Side-chain swaps in a minibinder against a thioesterase domain-containing protein

The binder covers an exposed β-strand, a neighbouring helix and nearby loops on a thioesterase domain-containing protein from Actinomycetota. All structures and binding effects here are computed estimates that only experiments could confirm.

Target sequence: MMTDQVSAEAINAMLRHEFPEISYRCAEIGDRRAIAAYEIAPIDLRPGGYVSGPTQFALADAALWFATFAALGRIEPMALTSDLSIRFLRPATGHDLRCSATIDILTHRRALGTCTVWSSEQPDMITAIAHGSYALPGDVR

Starting binder, 66 residues: GDRRTVTRIDFDDPDDLFGALDASAILKYFANRRSPDARLDAITMRFVRDPDNNRLYLIMEFFFDR

The binder's second strand pairs with the target strand through backbone hydrogen bonds to S82, L84, I86 and F88, while its first helix rests on target P54 and F57. Each round modifies the baseline, the best design so far.

Round 1 swaps in F18L, K28R, A38G and F47M, and predicted affinity falls. No reliable pose emerges. Binder F18 had rested on target M78, and binder F47 on target T81 and S82, so losing both rings may cost packing.

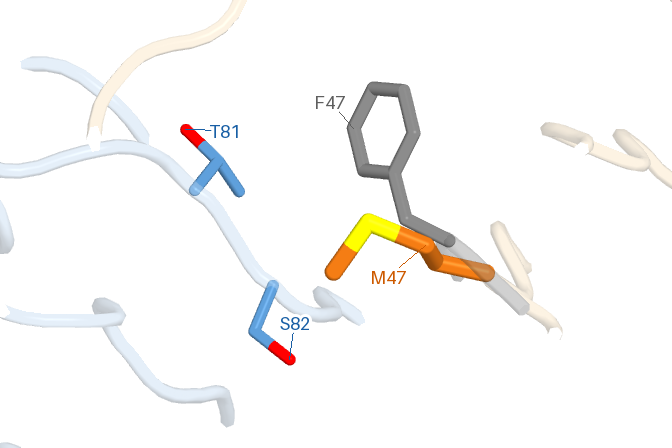
F47M overlaid on the baseline pose near target T81 and S82, with the old side chain gray, the new one orange and target residues blue. Dashes in these pictures mark polar contacts in a single prediction; only those that persist from model to model count as bonds in the text.

With D12E, L21Q, K28R and M60I in round 2, the complex is expected to form more readily, and this becomes the baseline. Where lysine had no lasting contact, binder R28 forms a salt bridge with target D44, hydrogen-bonds to T55 and lies against I43 and P54. Binder Q21 reaches target I22 and Y24, while the other two swaps stay off the interface. Arginine's broad charged group can serve several partners and plausibly contributes, although it did not rescue round 1.

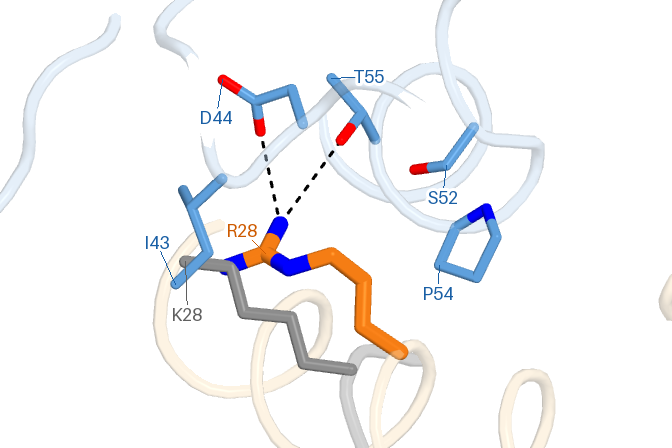
K28R near target I43, D44, P54 and T55, with the old binder overlaid on the new pose.

For D16T, Q21R, P36M and D37M in round 3, the prediction is weaker binding. The variant cannot be placed with confidence. The swaps may disturb binder Q21 against target Y24, or the P36 loop that bonded to target R46.

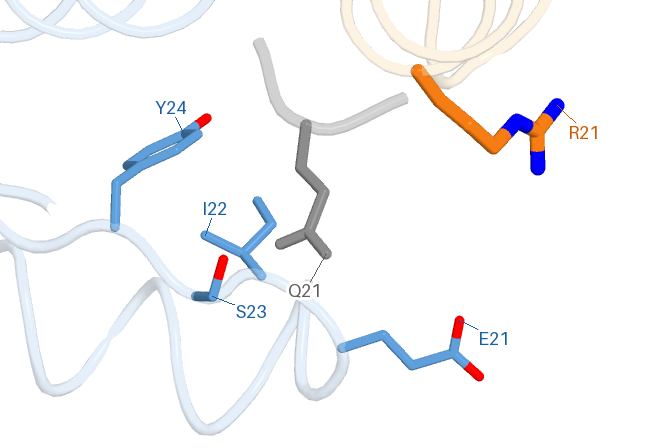
Q21R overlaid on the baseline pose near target I22 and Y24.

The round 4 variant, L27M with I43P, is modelled as a severely compromised binder, without a dependable pose. Binder I43 had sat among target P54, F57, I86 and F88 and paired with the I86 backbone. Proline lacks the amide hydrogen needed for strand pairing, making it the likelier cause.

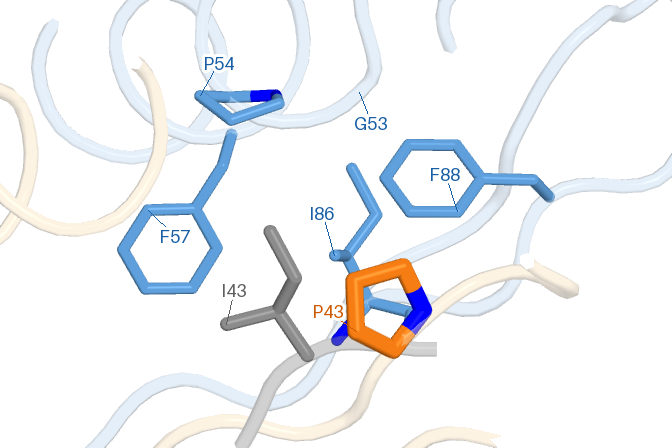
I43P overlaid on the baseline pose near target P54, F57, I86 and F88.

In round 5, G19H, S24V and A42W weaken predicted binding. Binder H19 and V24 make fuller contact with target L80 and A58, respectively, and binder W42 leans on target R87 as alanine did. These contacts do not explain the decline.

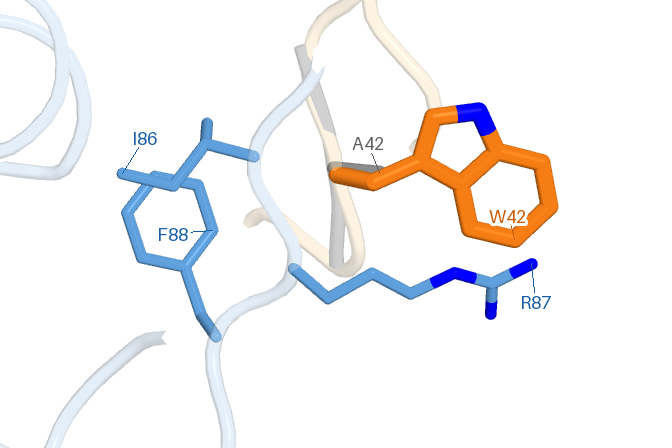
A42W beside target I86, R87 and F88.

Against the baseline, D16P with D41I in round 6 is predicted to win on binding, and both are kept. Binder I41 retains the backbone bond to target F88, binder P16 still only grazes target L80, and binder A20 gains contact with target F57. Removing a charge beside an aromatic ring or stiffening the loop could each help.

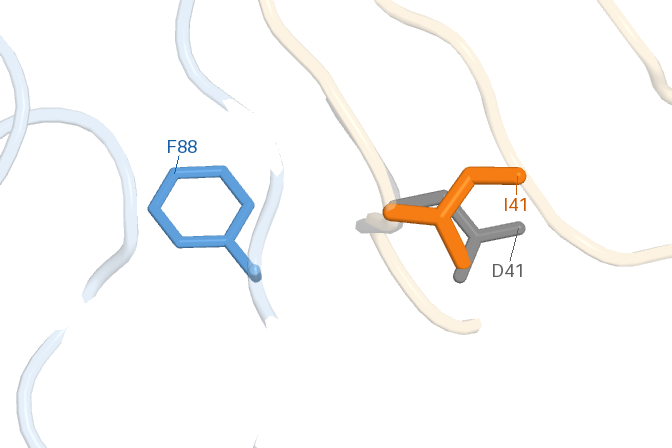
D41I beside target F88.

For L27F, R28H, L40V and I41T in round 7, computed affinity falls sharply. Binder H28 loses the salt bridge to target D44 and the hydrogen bond to T55, probably because histidine is shorter and mostly neutral. Binder position 27 loses target F57, while positions 40 and 41 keep their contacts with target F88.

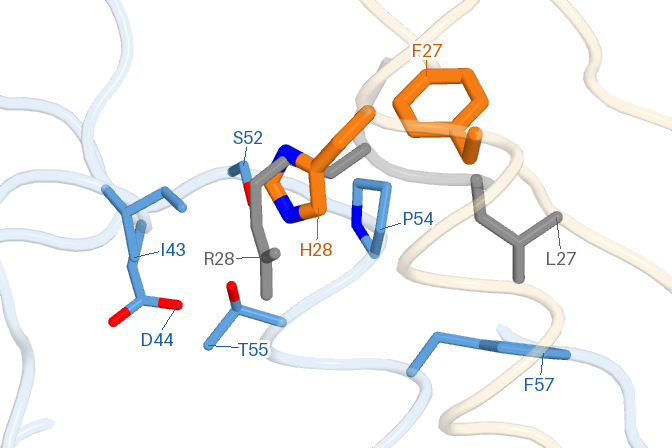
R28H and L27F near target D44, P54, T55 and F57.

With S24E and F47L in round 8, the complex is expected to form far less readily. The binder shifts, and position 47 loses both its packing against target T81 and S82 and its backbone bond. Binder E24 finds no partner; a long, charged side chain may fit poorly where serine skimmed target P54 and A58.

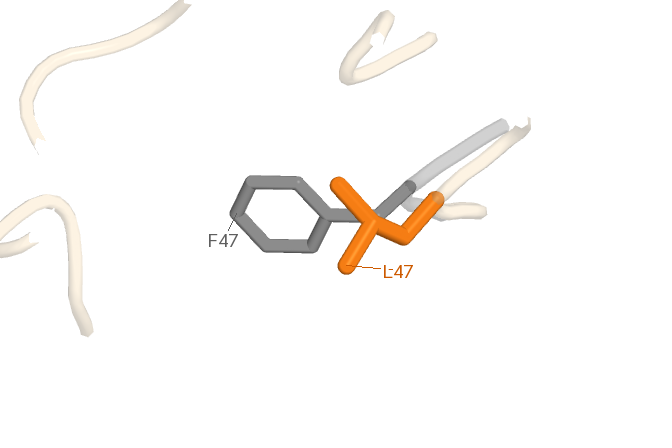
F47L, with the old binder overlaid on the new pose and no target residue near enough to draw.

For A20P, S24G and N54G in round 9, the prediction is little difference, so the baseline stands. Binder P20 still touches target D61 but loses alanine's backbone bond to it and the contact with target F57, suggesting these are dispensable. Neither glycine engages the target.

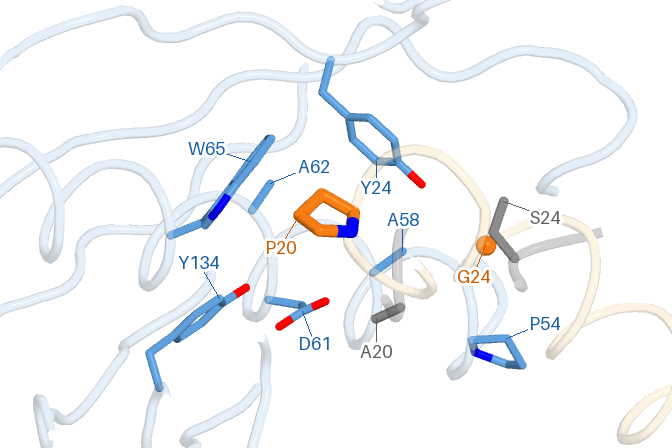
A20P and S24G near target P54, A58 and D61, with the old binder overlaid on the new pose.

The round 10 variant, carrying R4K, L27P, I43P and F47Y, is modelled as a much poorer binder. No credible pose is found. Prolines replace two binder residues that covered target P54 and F57, and probably distort both the helix and the pairing strand.

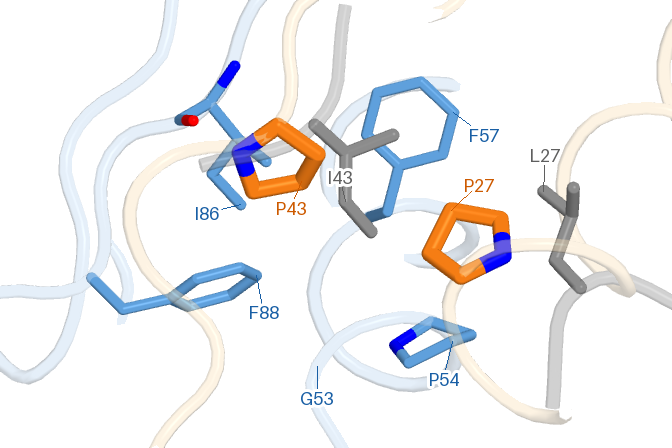
I43P and L27P overlaid on the baseline pose near target P54, F57, I86 and F88.

In round 11, P16G, A20P, R28K and T44S greatly weaken predicted binding. Binder K28 keeps the links to target D44 and T55 but loses target I43, and binder Q21 leaves target Y24. Binder S44 trades packing for a hydrogen bond with target S85. Charge alone may not replace arginine, though a looser loop at binder G16 could also matter.

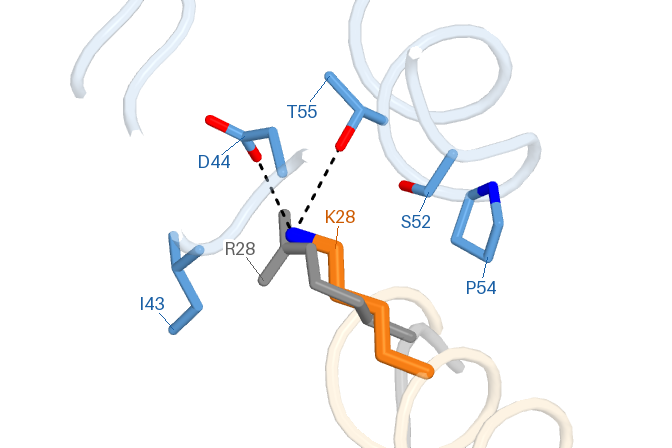
R28K near target I43, D44, P54 and T55.

Against the baseline, A20P with S24G in round 12 is a predicted tie and is not kept. Binder P20 lies against target F57, D61 and T81 without the backbone bond, and binder G24 makes no lasting contact. The similar outcome in round 9 suggests that N54G mattered little.

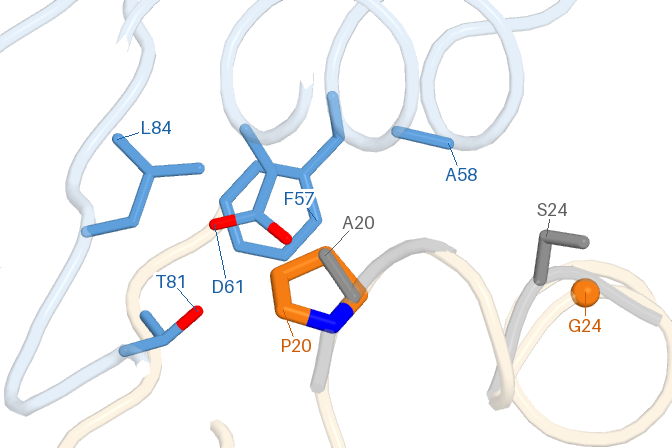
A20P and S24G near target F57, A58, D61 and T81.

For Q21K and I43F in round 13, computed affinity drops steeply, and the pose is uncertain. Phenylalanine may be too bulky for the space among target P54, F57, I86 and F88. The hydrogen bond from binder Q21 to target Y24 may also be missed.

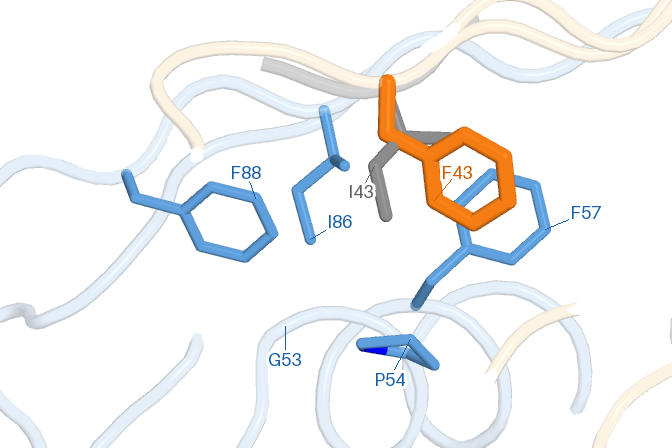
I43F near target P54, F57, I86 and F88.

With P16I, A20F and S24I in round 14, the complex is expected to form much less readily. Binder F20 contacts target Y24 and A58 instead of F57 and D61, and binder I24 also meets target A58. The pose moves, parting binder Q21 from target Y24 and binder R28 from target I43. The added bulk seems to displace the helix.

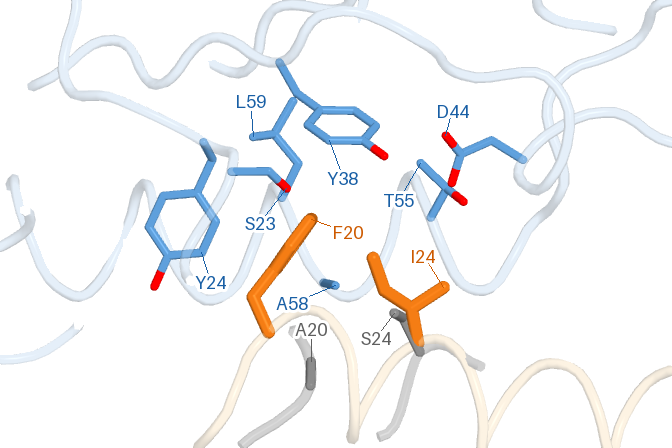
A20F and S24I near target Y24, T55 and A58, with the old binder overlaid on the new pose.

For S24T, R28N and F47Y in round 15, the prediction is poorer binding. Binder N28 hydrogen-bonds to target S52 but, being short and neutral, offers no salt bridge to D44. Binder Y47 holds target S82 while losing T81. Either loss could contribute.

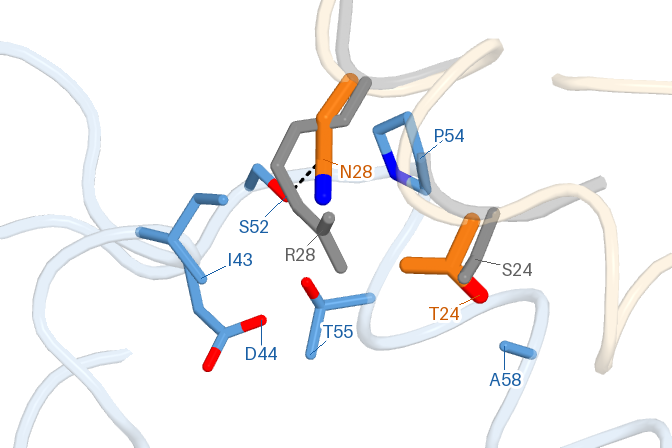
R28N and S24T near target D44, S52, T55 and A58.

The round 16 variant, R28Q with F47I, is modelled as a greatly weakened binder. Binder Q28 bonds to target S52 and T55 but again misses D44, and binder I47 keeps only the backbone bond to target S82. Hydrogen bonds apparently cannot make up for losing both the charge pair and the ring's packing.

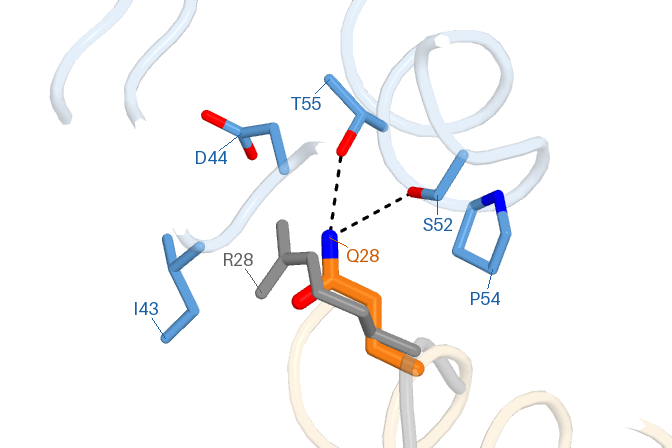
R28Q near target D44, S52, P54 and T55.

In round 17, A38E and I43L leave predicted binding about as it is, and the baseline stays. Binder L43 keeps target P54, F57 and the backbone bond to I86, though its side chain no longer rests on I86 or F88. An aliphatic residue of the same size seems sufficient. Binder E38 has no lasting contact.

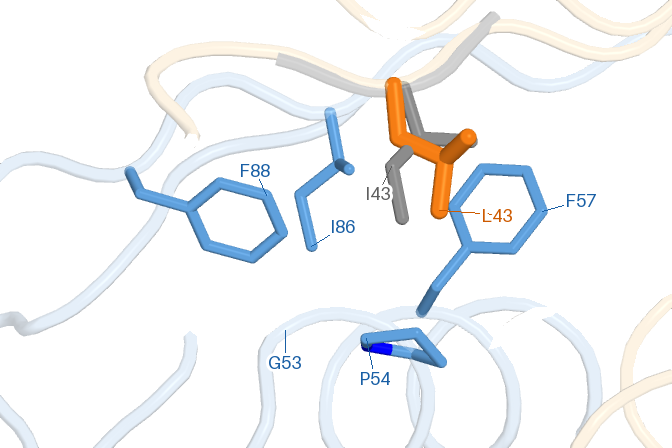
I43L near target P54, F57, I86 and F88.

Against the baseline, D13V, G19T and L27I in round 18 are predicted to win on binding and are kept. Binder I27 covers target P54 and F57 as leucine did, binder T19 brushes target L80, and binder V13 stays clear. Binder L56 gains target R141, while binder A20 loses target F57 and D61, and binder Q21 its bond to target Y24. These mixed changes do not clearly explain the gain.

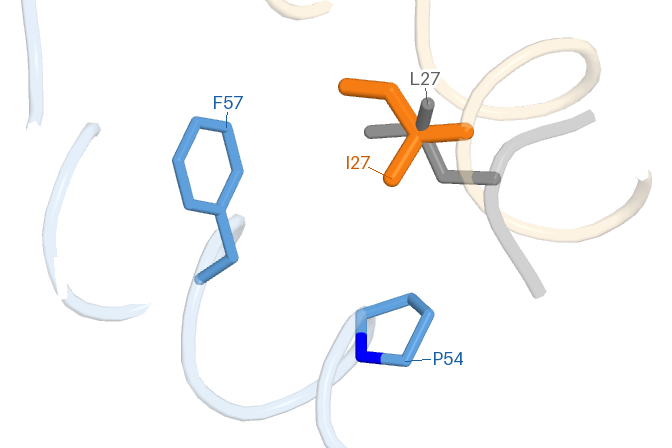
L27I beside target P54 and F57.

The round 18 design is the best overall, with far better predicted binding than the start and a confidently modelled interface. It carries D12E, D13V, D16P, G19T, L21Q, L27I, K28R, D41I and M60I.

Final binder: GDRRTVTRIDFEVPDPLFTAQDASAIIRYFANRRSPDARLIAITMRFVRDPDNNRLYLIIEFFFDR

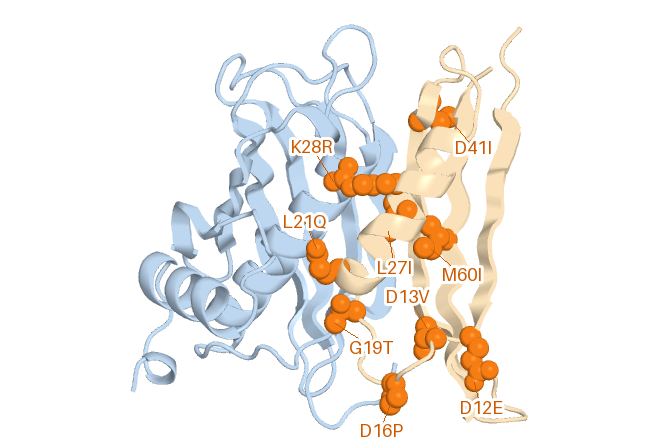
The final complex, with the target pale blue, the binder pale orange and side chains that differ from the start as orange spheres.

The predictions favor an unbroken binder strand whose positions 41, 43, 45 and 47 pair with target F88, I86, L84 and S82. They favor isoleucine or leucine at binder positions 27 and 43, over the hydrophobic patch around target F57, which the unvaried binder M45 also covers. Phenylalanine is preferred at position 47, against target T81 and S82, and arginine at position 28, reaching target D44 and T55. Positions 20 and 24 appear best kept compact.

Designs fare worse with proline at binder position 27 or 43, an aromatic ring at either, a larger residue at 24, or a replacement for R28 or F47. Because the swaps come in groups, each preference remains an inference.